The target is ferrous iron transport protein A (FeoA).

Target sequence: MLRQDSLSFRGNKPSQAMTLGEARPGFSGTILAVDAAGVEGSLPADELERRLLEMGLMEGATVEVRHQGLIKRDPIAVRINGQASFALRRREAAAIFVISNI

Starting minibinder sequence: GRALSADLARFLLYLADEMAELKAQGKLTKKVIKRDKRNALWSMRIFFGDDYDEKKAEELFERLRAIINLPEEEKERRIAEIVRDA

In silico complex, binder last:
Amino acid sequence: MLRQDSLSFRGNKPSQAMTLGEARPGFSGTILAVDAAGVEGSLPADELERRLLEMGLMEGATVEVRHQGLIKRDPIAVRINGQASFALRRREAAAIFVISNI
Amino acid sequence: GRALSADLARFLLYLADEMAELKAQGKLTKKVIKRDKRNALWSMRIFFGDDYDEKKAEELFERLRAIINLPEEEKERRIAEIVRDA
């Protein structure tokens, strides 16, 4: 009917946006942004962002959570673009904003 | 701890299986191995924390590469040895 609602439907709905740090094994999604501001960890925020980007964690990449650790469900094993896995702590993964695949 | 060692062993098995699949597809090139090594070393920093040693991690990765084509049960046994030695 009225298609001028694109401003209202720009995909800003909070229920579809989350961080990878909240994902459980079996999650499959697409990265919307990487922003480590306010994320606590062993690395400074800009260093963390740089390393995540070097591993291919960037806007548009597909990510899957393969499993989680037995202790506190941490770390998670993440696979990027169906190719390779690496481990992340959930607090570091909180820097990675994702949307679930449909 | 022992739970962390089990988590590392499971992760290493995933990584070995992924490399073996890429090799079977003819896609385990030098560039891909370099990427996988970088990701593995990053991951080992997570598992080892303050005990992380880059040279030891590189040796661990090379031991893992050497066993990627073994049958799954044998791969699991070898990975358990690798983790115990670390």

All structures and effects described here are unverified predictions, computed rather than measured.

With Ile46→Ala, the binder was predicted to bind the target far more avidly than the starting design did. Ile46, in the binder's second helix, had rested against target Pro75 and Arg89, while alanine kept Pro75 and met Leu88. Elsewhere, binder Glu18 gained a salt bridge to target Arg79, and binder Leu15 and Ser43 reached target Ser85 and Phe86, respectively. The smaller side chain probably let both helices settle closer. This mutant became the running best.

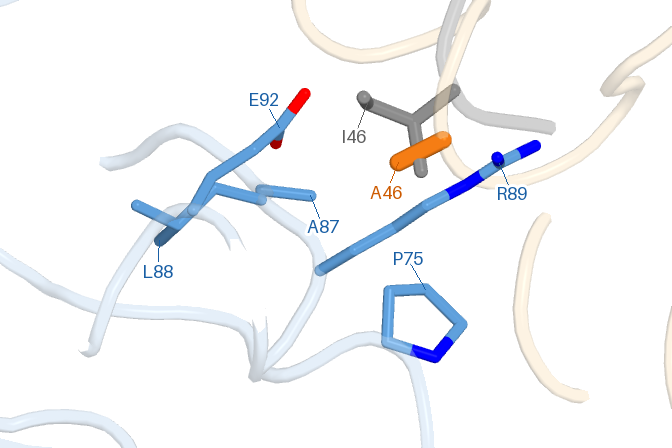
Ile46→Ala near target Pro75, Leu88 and Arg89, with the old side chain in gray, the new one in orange and target residues in blue. Each close-up shows one of several predicted models, with close polar atoms joined by dashes; the text goes by what most predictions agree on, which may be fewer bonds.

Predicted affinity for Asp7→Arg + Phe11→Val + Tyr14→Phe + Ser43→Asp was severely compromised. In the first helix, binder Asp7 had hydrogen-bonded to the backbone of target Leu70, Phe11 had covered target Ser85 to Ala87, and Tyr14 had touched target Arg66, His67 and Ala77. Binder Ser43, in the second helix, had bonded to the backbone of target Ala87. The mutant could not be placed reliably, and no single change could be blamed.

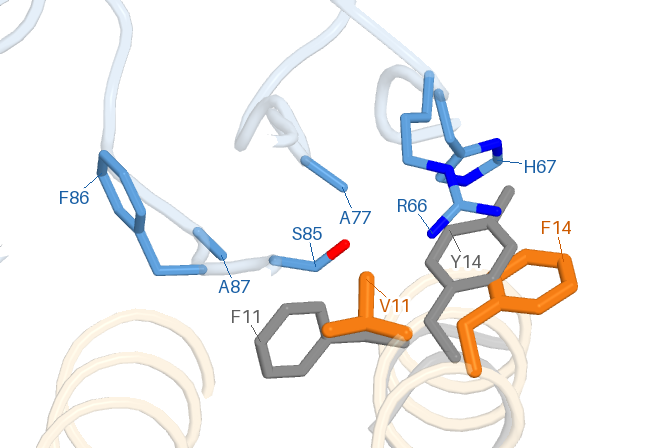
Tyr14→Phe and Phe11→Val, overlaid on the earlier pose, near target Arg66, His67 and Phe86.

Asp7→Asn + Phe11→Tyr + Asn39→Phe + Ala46→Val left the binder, as modelled, holding the target much less tightly. It also sat differently. Binder residue 7 moved from target Gly69 and Leu70 to Phe86, and residue 11 moved to target Met55. In the second helix, residue 39 left Met55 for target Pro75 and Arg89, while residue 46 moved to target Ala77, Ser85 and Phe86. These new contacts apparently made a poor substitute for the old arrangement.

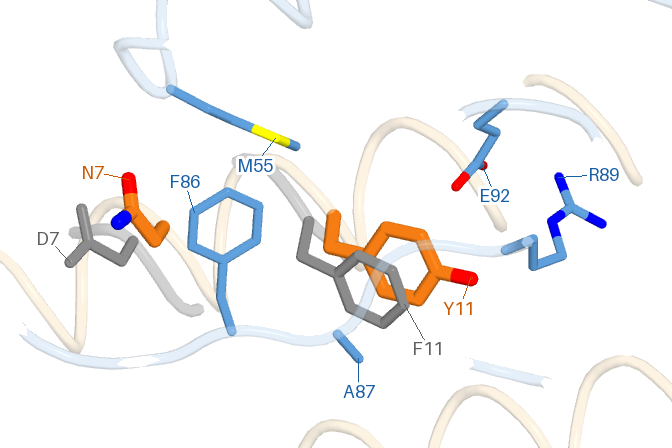
Phe11→Tyr and Asp7→Asn near target Met55 and Phe86, with the old binder overlaid on the new pose.

Next came Arg45→Val + Phe47→Leu, computed to be a far looser binder than the running best. Both positions lie in the second helix. Valine removed a close approach of like charges with target Arg51 but hardly reached that residue, and leucine kept target Pro75 while trading Ala87 for Arg89. The binder shifted, separating its Asp7 from target Gly69 and its Arg10 from target His67. Any relief of repulsion seems to have been outweighed.

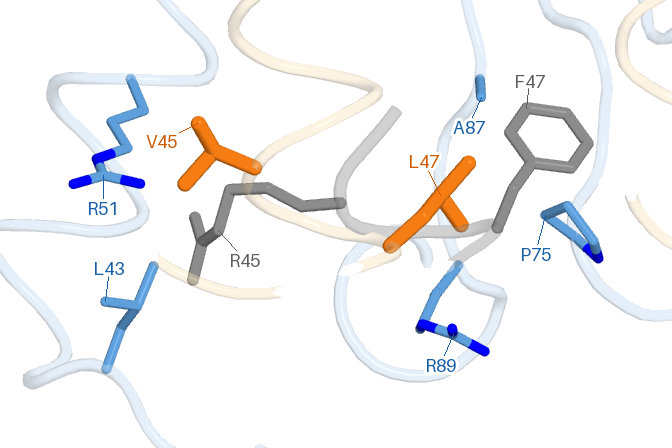
Phe47→Leu and Arg45→Val near target Arg51, Pro75, Ala87 and Arg89.

In silico, Ala46→Val lowered affinity for the target. Valine still touched target Pro75 but met Ala87 instead of Leu88. Binder Trp42 gained a hydrogen bond to the backbone of target Ala87, while the backbone of binder Arg45 lost one to target Arg89. Together with the isoleucine result, this suggested too little room for a branched side chain, and Ala46 stayed.

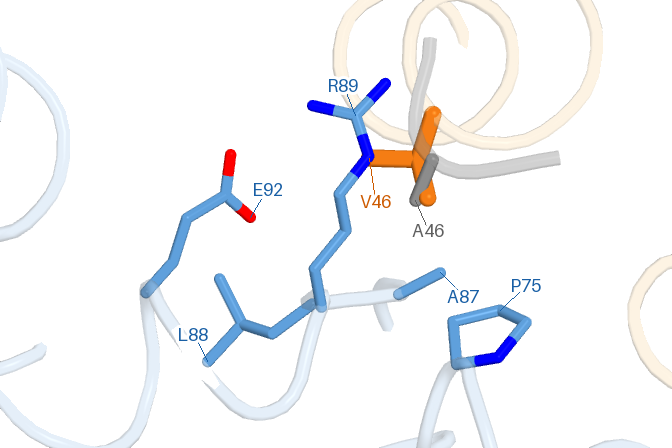
Ala46→Val near target Pro75, Ala87 and Leu88.

The thing to know about Asn39→Lys is that it weakened the predicted interaction. Asparagine had touched target Met55, and lysine added contact with target Phe86 and a hydrogen bond to Gln83. However, the bond between the backbone of binder Arg45 and target Arg89 was lost. Placing a charge against nonpolar methionine and phenylalanine may also have cost more than the added contacts repaid.

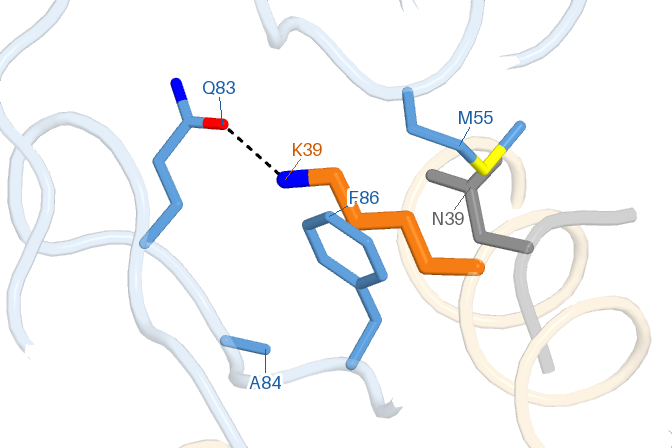
Asn39→Lys near target Met55, Gln83 and Phe86.

With Glu18→Trp + Trp42→Gln, the binder was expected to bind far less avidly. Glu18, in the first helix, had formed salt bridges with target Arg66 and Arg79 and hydrogen bonds with Ser85. Trp42, in the second, had lain against target Leu43, Leu48, Arg51 and Met55. No dependable pose emerged. The pair removed both a complementary charge and a large nonpolar surface, and either loss could have mattered.

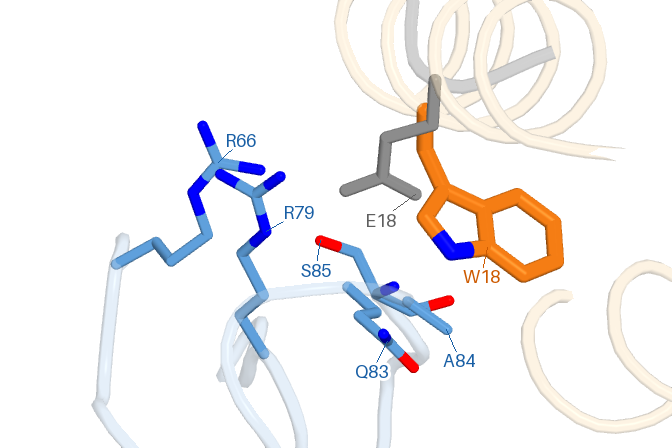
Glu18→Trp, overlaid on the earlier pose, near target Arg66, Arg79 and Ser85.

For Tyr14→Leu + Glu18→Leu, computed affinity was badly compromised. Binder Tyr14 had leaned on target Arg66, His67 and Ala77, one helical turn from Glu18 and its polar network. The mutant's placement was uncertain, so its contacts could not be read. Leucine at 18 can form neither salt bridges nor side-chain hydrogen bonds, a plausible cause that this pair did not isolate.

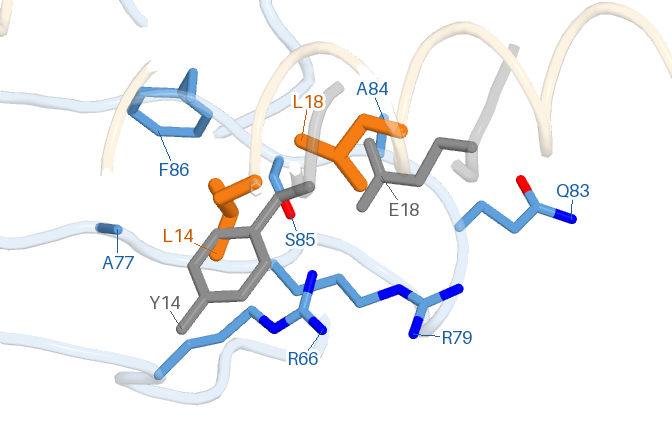
Glu18→Leu and Tyr14→Leu, overlaid on the earlier pose, near target Arg66, Arg79 and Ser85.

Glu18→Gln + Trp42→Phe was predicted to leave the binder gripping the target more tightly. Glutamine gave up both salt bridges but kept a hydrogen bond to target Ser85. Phenylalanine retained target Leu48, Arg51 and Met55 and exchanged Leu43 for Phe86, while binder Phe11 left target Ser85 and gained His67 and Ala77. The smaller ring may have fitted this largely nonpolar patch well enough to offset the lost charge, though neither change was tested alone. Both entered the running best.

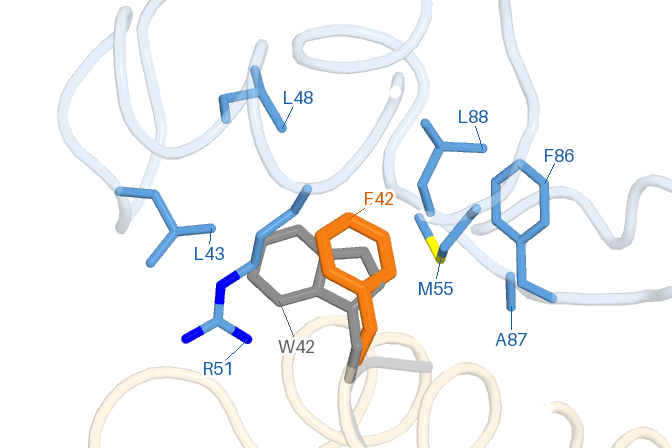
Trp42→Phe near target Leu48, Arg51, Met55 and Phe86.

The next mutant, Tyr14→Leu + Gln18→Glu + Ala24→Arg + Asn39→Leu, was modelled as a tighter binder than the running best. Binder Leu14 kept tyrosine's contacts with target Arg66 and Ser85, minus the hydrogen bond. Glu18 restored the salt bridges to target Arg66 and Arg79, and Leu39 added target Phe86 to Met55, a sensible nonpolar match. Position 24, in the first helix, had no lasting target contact before or after. All four changes were carried forward, with the credit unresolved. Since Leu14 was tolerated here, Glu18→Leu became the likelier culprit in the earlier leucine pair.

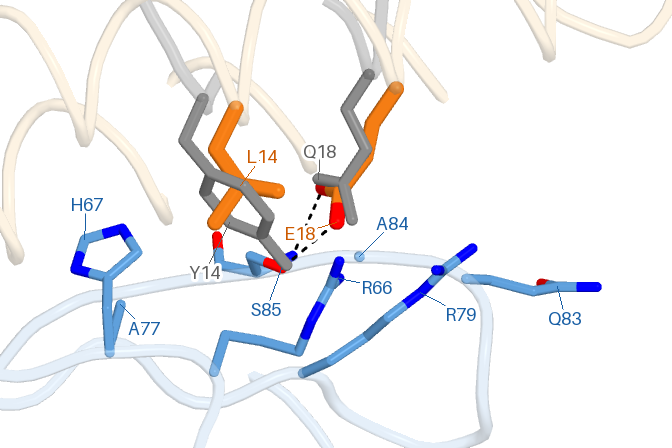
Gln18→Glu and Tyr14→Leu near target Arg66, Arg79 and Ser85.

In silico, Phe11→Tyr left affinity about the same. The ring still covered target Ser85, Phe86 and Ala87, and it gained a hydrogen bond to the Ser85 backbone. However, it no longer met target Ala77, and binder Leu15 lost touch with target Ser85. The gains and losses perhaps cancelled, and Phe11 was kept.

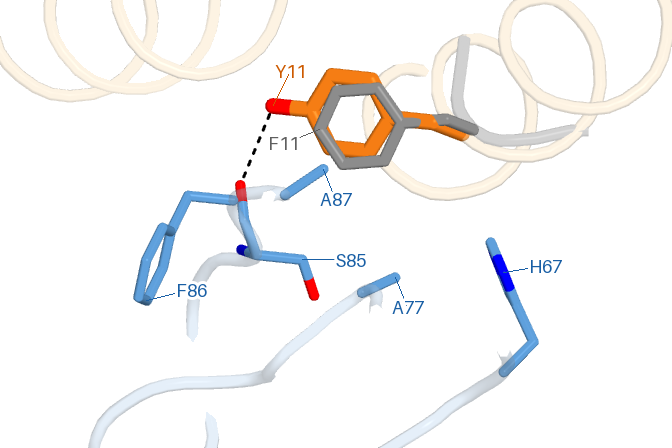
Phe11→Tyr near target Ala77, Ser85, Phe86 and Ala87.

The point about Ser43→Arg is that it greatly weakened the computed interaction. Serine had sat against target Ala87 and hydrogen-bonded to its backbone, whereas arginine yielded no trustworthy pose. A long, charged side chain probably could not fit where the binder's helix ran so close to the target's strand.

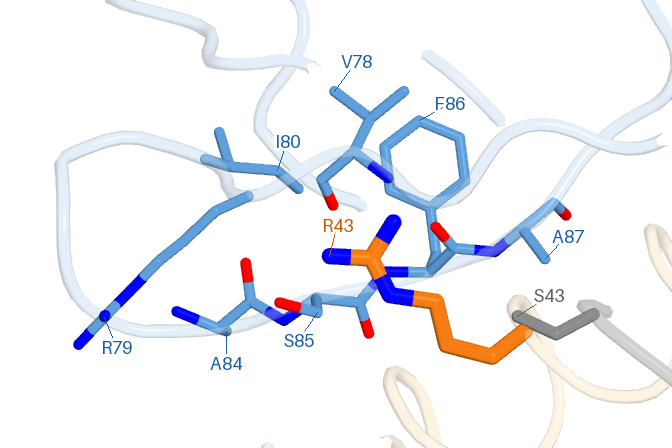
Ser43→Arg, overlaid on the earlier pose, near target Ser85, Phe86 and Ala87.

With Leu39→Phe, the binder was expected to bind much as before. Phenylalanine kept target Met55 and Phe86 and extended to Ile80 and Ala84, while binder Glu18 lost its contact with target Ala84. The site appeared to accept either nonpolar side chain without rewarding extra size, so Leu39 remained.

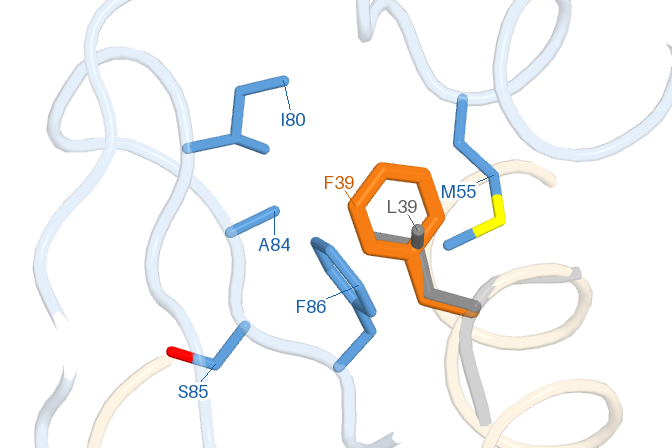
Leu39→Phe near target Met55, Ile80, Ala84 and Phe86.

Modelled affinity for Lys34→Glu + Phe42→Met was sharply reduced. Binder position 34, in the second helix, made no persistent target contact with either side chain. Phe42 had touched target Leu48, Arg51, Met55, Phe86 and Leu88, of which methionine retained only Met55. A flexible chain probably filled this patch less well than a ring, although an effect of the charge reversal could not be excluded.

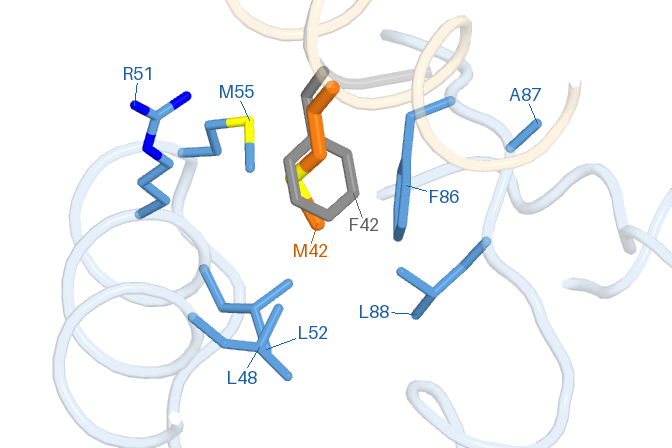
Phe42→Met near target Leu48, Arg51, Met55, Phe86 and Leu88.

By prediction, Asp7→Gly + Leu39→Lys left the binder attached far less tightly. Its position on the target could not be established. Glycine removed the side chain that had bonded to the backbone of target Leu70, and it tends to destabilize helices. Lysine put a charge where leucine had met target Met55 and Phe86, echoing Asn39→Lys. Either change, or both, could have been responsible.

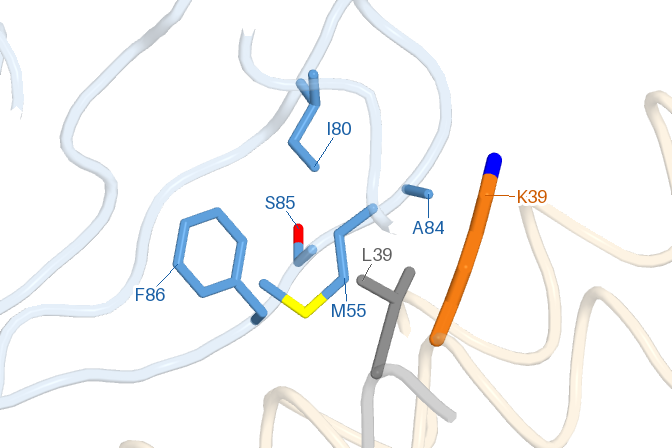
Leu39→Lys, overlaid on the earlier pose, near target Met55 and Phe86.

When Leu15→Tyr + Arg35→Lys + Arg38→Leu + Arg45→Val was evaluated, the prediction was a much looser binder than the running best. Binder Leu15, in the first helix, had touched target Ser85. In the second, Arg35 had grazed target Gln83 and Ala84, Arg38 had rested on target Met55, and Arg45 had lain near target Arg51. With no reliable structure for the mutant complex, the contacts did not explain the loss.

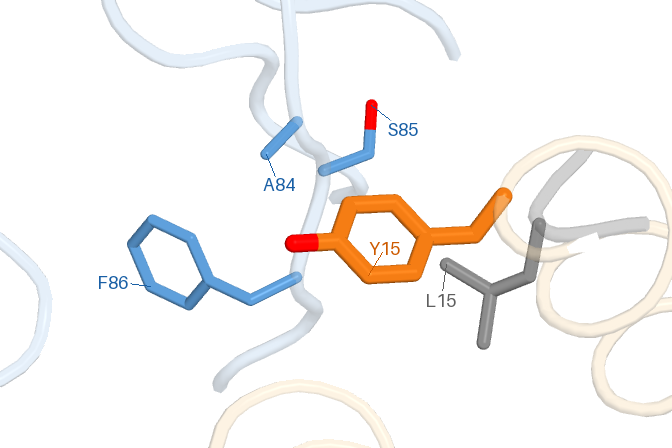
Leu15→Tyr, overlaid on the earlier pose, near target Ala84, Ser85 and Phe86.

In silico, Arg10→Lys did not appreciably alter affinity. Both long, positive side chains reached from the first helix to lie against target His67, so this contact did not seem to require arginine. The change was not adopted.

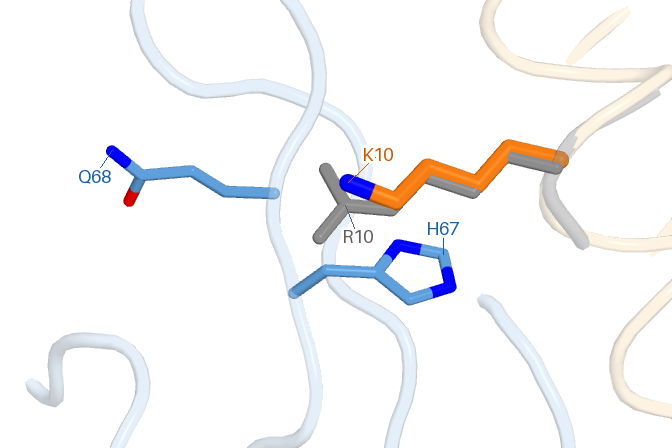
Arg10→Lys near target His67 and Gln68.

The best design overall was the tenth mutant, which carried Tyr14→Leu + Ala24→Arg + Asn39→Leu + Trp42→Phe + Ile46→Ala relative to the start. Its interface was modelled with confidence, and it was predicted to bind far better than the starting design.

Final sequence: GRALSADLARFLLLLADEMAELKRQGKLTKKVIKRDKRLALFSMRAFFGDDYDEKKAEELFERLRAIINLPEEEKERRIAEIVRDA

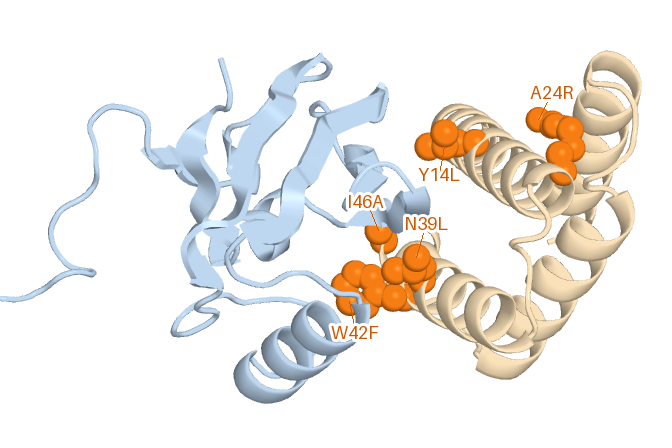
The whole final complex, with the target in pale blue, the binder in pale orange and side chains that differ from the start as orange spheres.

The predictions favor two helices lying closely over the FeoA strand that runs through Ser85, Phe86 and Ala87. On the binder's second helix, they favor small side chains at the close approaches: alanine at 46 beside target Pro75, the clearest single gain, and serine at 43 for the backbone of target Ala87. They also favor phenylalanine at 42 against target Leu48, Met55 and Phe86, although that position was only changed alongside others, and either leucine or phenylalanine at 39. Binder Phe47 covered target Pro75 and Ala87 in the best design.

On the first helix, the predictions favor an aromatic ring at 11 and a polar partner for target Ser85 at 18. Glutamate there also paired with target Arg66 and Arg79, though glutamine appeared in an improved mutant too. Leucine served at 14, and arginine or lysine at 10. Aspartate at 7 held the backbone of target Leu70, but its importance was never isolated.

The predictions argue most directly against branched side chains at binder position 46, arginine at 43 and lysine at 39. From combined changes, they also caution against a nonpolar residue at 18 and against losing the ring at 42.